# Nanobody substitutions against UPF0225 protein F9K25_04390

The target was UPF0225 protein F9K25_04390, from Pseudomonadota.

Target sequence: MNAGSACPCDLGKAYAACCGPYLDHAQRPATAEALMRSRYSGYVLARKDYLLRTWHESTRPGALDLNDAGTVRWLGLKILRTEAGGPDDARGVVEFVARYKVGGKAHRLHETSRFVREGGQWFYLDGA

Starting nanobody, numbered sequentially rather than by an antibody scheme: EVQLVESGGGLVQAGGSLRLSCVASGITDPLIHMAWYRQPPGNERDWVATITIRYTMYADSVKGRFTVSRDNAKNTLYLQMNSLEPEDTATYYCWDRDYKIWGQGTLVTVSS

Backbone model:
Amino acid sequence: MNAGSACPCDLGKAYAACCGPYLDHAQRPATAEALMRSRYSGYVLARKDYLLRTWHESTRPGALDLNDAGTVRWLGLKILRTEAGGPDDARGVVEFVARYKVGGKAHRLHETSRFVREGGQWFYLDGA
Amino acid sequence: EVQLVESGGGLVQAGGSLRLSCVASGITDPLIHMAWYRQPPGNERDWVATITIRYTMYADSVKGRFTVSRDNAKNTLYLQMNSLEPEDTATYYCWDRDYKIWGQGTLVTVSS
Repeated sequence: MNAGSACPCDLGKAYAACCGPYLDHAQRPATAEALMRSRYSGYVLARKDYLLRTWHESTRPGALDLNDAGTVRWLGLKILRTEAGGPDDARGVVEFVARYKVGGKAHRLHETSRFVREGGQWFYLDGA
Repeated sequence: EVQLVESGGGLVQAGGSLRLSCVASGITDPLIHMAWYRQPPGNERDWVATITIRYTMYADSVKGRFTVSRDNAKNTLYLQMNSLEPEDTATYYCWDRDYKIWGQGTLVTVSS
């Protein structure tokens, strides 16, 4: 992705100043929300390895196949709430809505995601 | 009323393949979050695979052998099962998260 492009996660920042350091430069998100936003960008940019290495081992699938990028067009992300998930917390919750288009029709993905911090690193557990 | 109906089960020799179908009826919106489970004889129901709008994911035990796909025009979820082993013998169920419903299952028997 071009460094000057808007970040897919819709925080109003350029990619290089938002999710780029996490996806491209091995920096670690400091909060559950930052991890969640970077994983959303990972889905938009088809970064399977990033998604797997930020997935907690206890819930990581045996195999992950990303749906074809040409089938799904991501339109935006809105964080509805967070619960804990700060730099010093051990657990976090992020509730969000992601908008997308399939076959010319707009849809919403509404998920409440759980996160844990182990060894100073945030991991995605699961969502509902 | 929303219903899920599995089909395509049967008897197959080890190393063989089967394709299961799960057809939804009575729905008004496309099915988005669906899964396959299986219940071996005398055992608990185990997760096999999940398909969502973002990804498809698989249990370790079926990784590389099973493929989930979806045809929204036909309201149908598929499970392609290759390189079948006797341990894959089970009743296979499809499940939809949004409607919170199960199908009745289709039996797969893999002979050695």

All structures and binding outcomes here were computational predictions, and none was measured in an assay.

## CDR1 and the start of CDR2

Put simply, I32Q in CDR1 and R54A in CDR2 together made predicted binding far tighter. The starting nanobody had no reliable pose. Now Q32 hydrogen-bonded to target Y100 and the R108 backbone and rested against L109, while A54 lay against target Y43 and made a backbone hydrogen bond with N67. Neither substitution could take sole credit, and both entered the working design.

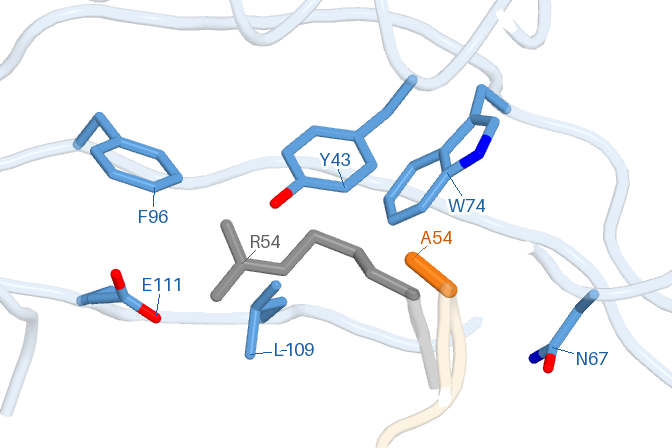
R54A is shown near target Y43, N67 and W74, with the old side chain gray, the new one orange and target residues blue. Only one of the repeated predictions is pictured each time, with dashes for its possible hydrogen bonds; a bond that most other predictions lack is treated as absent in the text.

When A54S and M57V were made in CDR2, predicted binding fell sharply. S54 kept the backbone bond to target N67 but touched W74 instead of Y43. V57 retained methionine's contacts with target P61 and L64 but lost W55, and binder I53 gained target L109. The cost could not be divided between the substitutions.

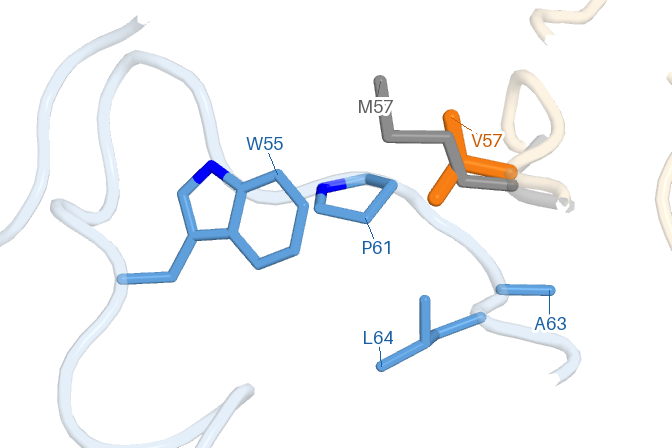
M57V is shown with target W55, P61, A63 and L64.

For I53V, the computed result was parity with the working design, which kept isoleucine. Valine still met target W74 and Y100 but gave up V72 and a backbone hydrogen bond to N67, suggesting that those lost contacts were dispensable.

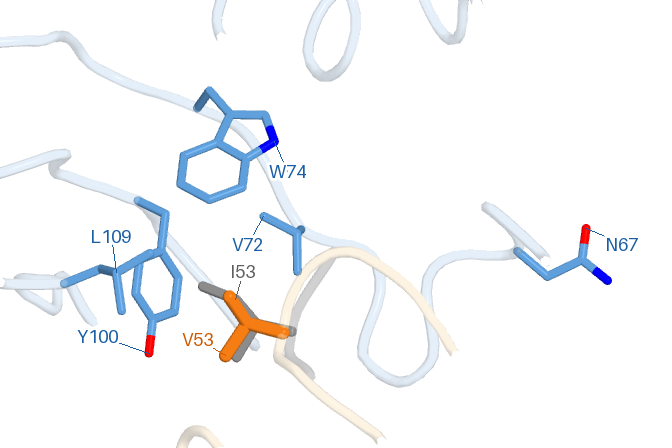
I53V appears among target N67, V72, W74 and Y100.

## Along CDR2 and across to CDR3

The prediction for M57W was a large loss. Methionine had lain against target W55, P61 and L64, whereas tryptophan left the binder without a dependable pose. Its rigid double ring was probably too bulky for this spot.

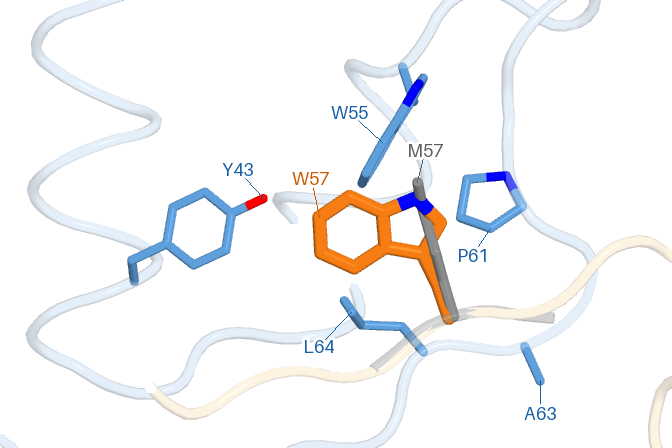
M57W is drawn beside target W55, P61 and L64.

Y55L in CDR2 with R97Y in CDR3 made the modelled binder hold far less tightly. Binder Y55 had nestled against target Y43, L64 and L66, while R97 had formed a salt bridge with target E111 and touched A128. With both replaced, no convincing pose emerged, and either could have been responsible.

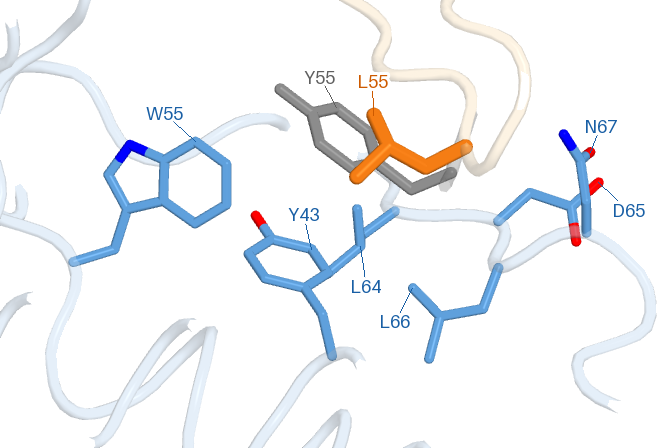
Y55L is shown with target Y43, L64 and L66.

With T52S in CDR2, predicted binding stayed about level, and threonine was retained. Its backbone hydrogen bond to target N67 disappeared, as did the contact of binder A54 with target Y43. Serine made no lasting contact, so position 52 seemed to contribute little directly.

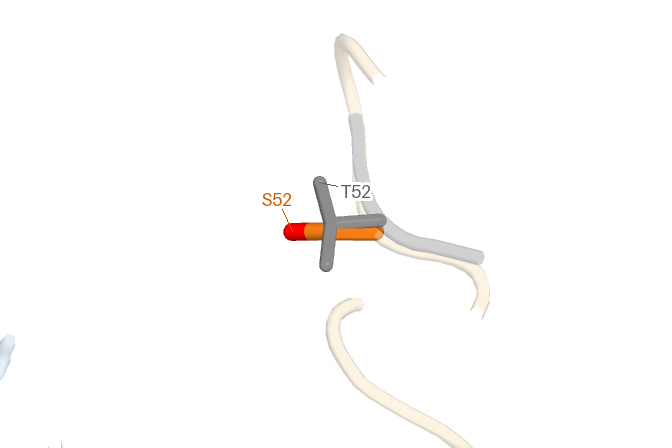
T52S is shown with no target residue close enough to draw.

## The CDR1 side chains

The computed result for Q32R was a large loss relative to the working design. Arginine only grazed target Y100 and R108, giving up glutamine's hydrogen bonds and L109 contact, and binder A54 lost target Y43. A longer, positively charged side chain probably could not reproduce the amide's fit.

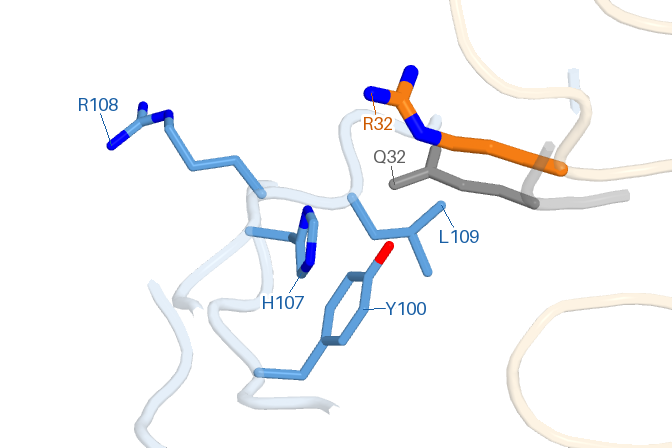
Q32R appears beside target Y100, R108 and L109.

For H33Y, the prediction was a gain, and tyrosine joined the working design. Neither residue touched the target consistently, so the contacts did not explain the improvement.

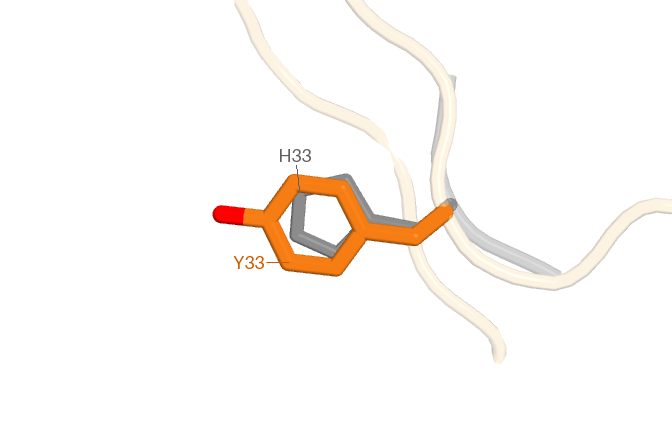
H33Y is shown without target residues, none being near enough to draw.

## CDR2 and the flanking CDR1 and CDR3 contacts

M57A made the binder stick more tightly in the model, and it too was carried forward. Alanine touched only target P61, giving up W55 and L64, and binder T52 lost its backbone bond to target N67. Fewer contacts thus accompanied a better outcome. Taken with the valine and tryptophan variants, this suggested that a small, unbranched side chain let CDR2 settle more easily.

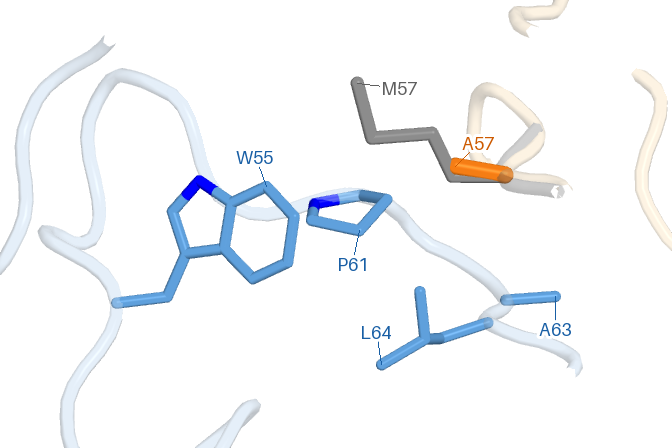
M57A is drawn with target W55, P61 and L64.

When Y55E was made, predicted binding went down. Tyrosine now contacted target Y43, W55, L64 and L66. Glutamate kept Y43 and L64 and added a hydrogen bond to Y43, but lost W55 and L66. That bond apparently could not compensate for replacing a ring with a charge in a largely hydrophobic patch.

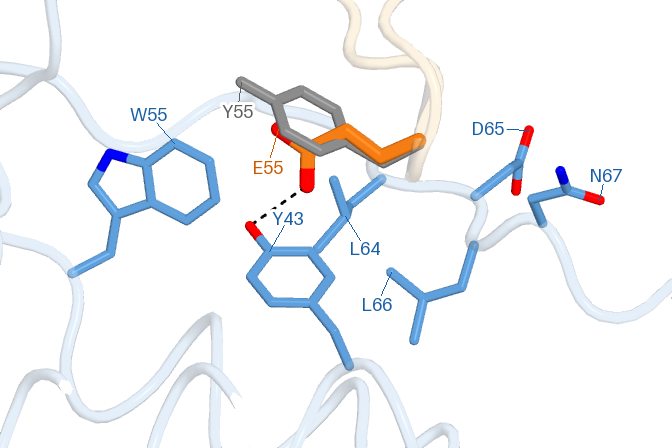
Y55E is shown among target Y43, W55, L64 and L66.

Back in CDR1, Q32E gave a computed loss against the working design. Glutamate kept the hydrogen bond to target Y100 but neither the bond to the R108 backbone nor the L109 contact. Although shaped like glutamine, its charged end cannot donate a hydrogen bond, which may explain the missing backbone link.

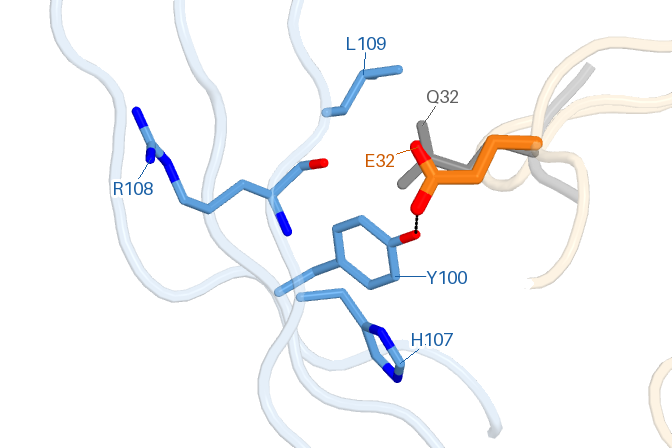
Q32E appears with target Y100, R108 and L109.

The prediction for Y55V with R97K was a large loss. V55 still touched target Y43, L64 and L66, but not W55. K97 preserved the salt bridge to target E111 and the A128 contact, but lost the packing and backbone hydrogen bond that arginine now had with G127. Retaining the charge was not enough for this pair, though either substitution might have caused the drop.

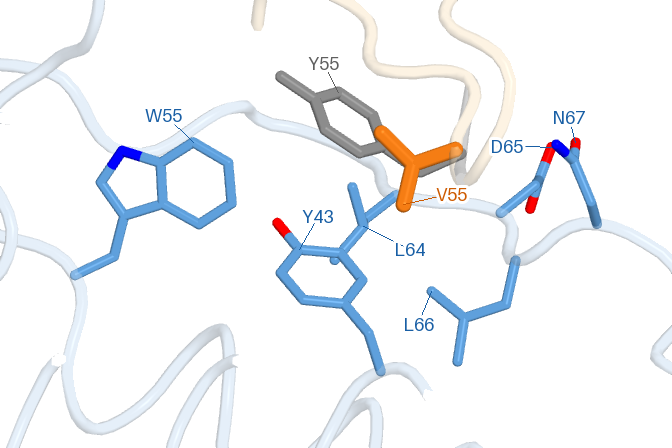
Y55V is drawn near target Y43, W55, L64 and L66.

Y58G in CDR2 loosened the binder's predicted hold. Backbone hydrogen bonds to target G62 and A63 survived, but the packing against A63 vanished, and the binder's framework K63 lost target G62. Binder P30 gained a contact with target H107. The ring probably added useful packing, and glycine may also have made this stretch too flexible.

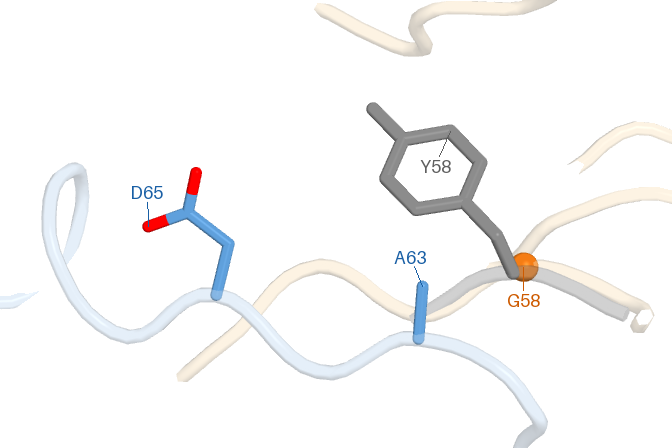
Y58G is shown beside target A63 and D65.

With R97I alone, predicted binding dropped steeply. Isoleucine made no sustained target contact, forfeiting the E111 salt bridge, the G127 backbone bond and the packing on G127 and A128. This isolated the importance of binder R97, whose reach, charge and hydrogen-bond donors all seemed suited to the site.

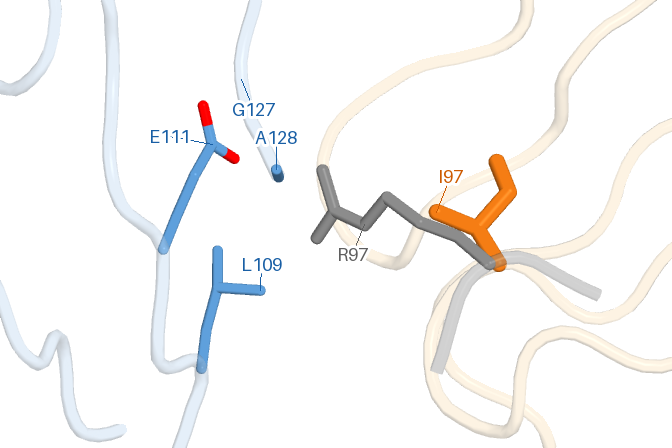
R97I appears with target E111, G127 and A128.

For Q32N, the computed outcome was a loss relative to the working design. Asparagine still hydrogen-bonded to target Y100 but missed R108 and L109, while binder T52 regained its backbone bond to target N67. The amide was preserved, but a side chain one carbon shorter apparently could not span the site.

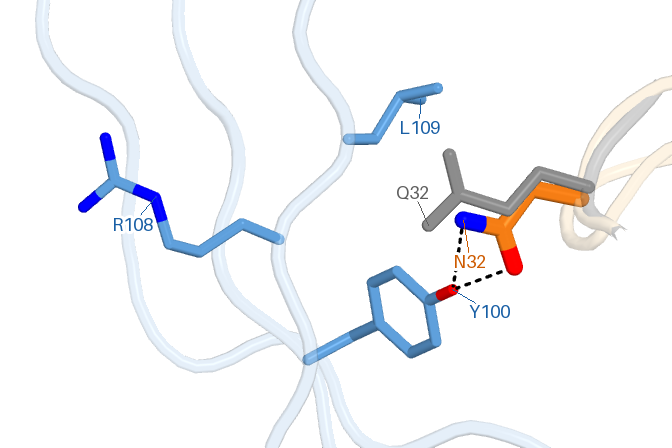
Q32N is drawn with target Y100, R108 and L109.

## The middle of CDR2

The prediction for A54F was weaker binding. Alanine by now touched target Y43 and W74, besides its backbone bond with N67. Phenylalanine kept all of these and added target Y40 and L109. The contacts alone did not account for the loss, though the ring may have crowded a site better suited to a methyl group.

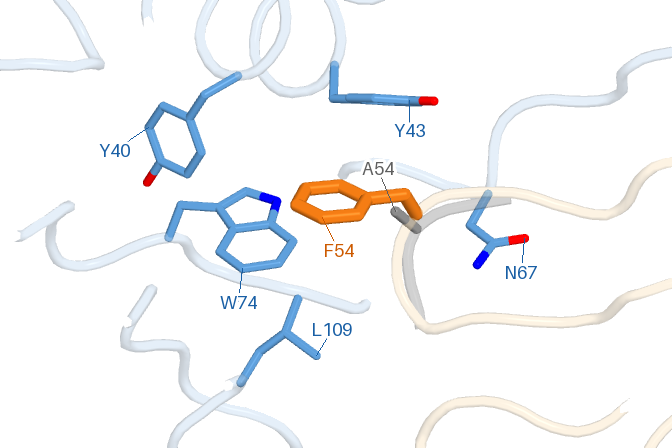
A54F is shown among target Y40, Y43, W74 and L109.

Together, I53L and Y55W made the modelled binding far weaker. L53 kept target Y100 but traded W74 for H107, and the binder's new tryptophan kept target Y43 and L66 but lost target W55 and L64. Binder Q32 lost its hydrogen bonds and A54 lost target Y43, although binder D60 gained target G62. These wider changes suggested a shifted binder, without revealing which substitution was responsible.

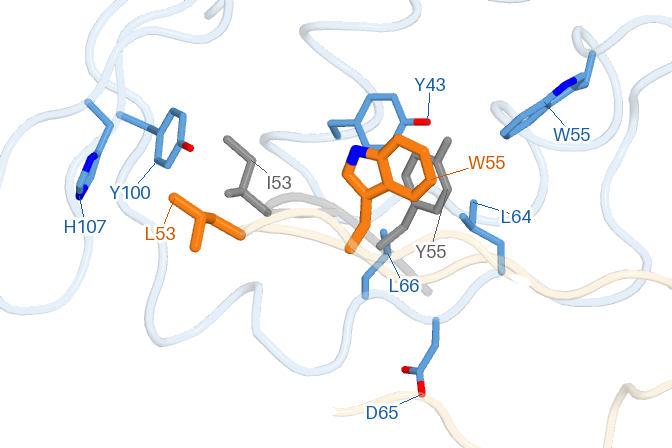
Y55W and I53L appear with target Y43, W55, L64, L66, Y100 and H107.

## The interface as a whole

The best design combined I32Q, H33Y, R54A and M57A. It had a confidently modelled interface and far better predicted binding than the start.

Final sequence: EVQLVESGGGLVQAGGSLRLSCVASGITDPLQYMAWYRQPPGNERDWVATITIAYTAYADSVKGRFTVSRDNAKNTLYLQMNSLEPEDTATYYCWDRDYKIWGQGTLVTVSS

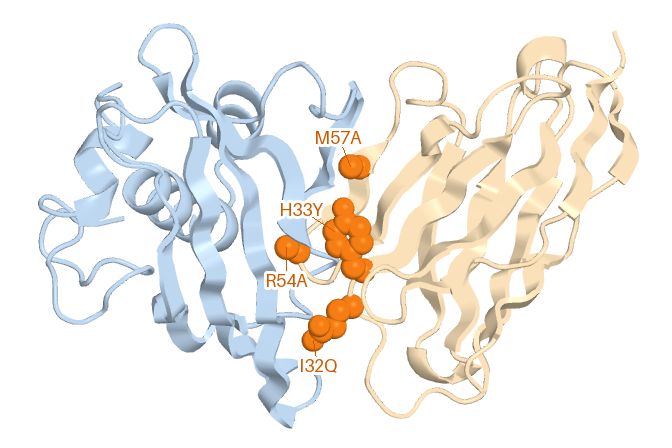
The final complex is shown with the target pale blue, the binder pale orange and side chains that differ from the start as orange spheres.

The predictions favored a CDR2 whose backbone paired with the target's, through binder A54, T56 and Y58 bonding to target N67, D65 and G62/A63, respectively. Its side chains worked best as isoleucine or valine at 53 against target W74 and Y100, tyrosine at 55 against target Y43, W55, L64 and L66, and tyrosine at 58 against target A63. Alanine was favored at 54 and 57, with framework W47 joining A57 against target P61.

Outside CDR2, the predictions favored glutamine at 32 to link target Y100 and the R108 backbone, and arginine at 97 to engage target E111 and G127. Tyrosine at 33 helped without steady contact. They disfavored bulky rings at 54 or 57, a charged or shortened side chain at 32, glutamate at 55, glycine at 58, and a hydrophobic replacement for R97.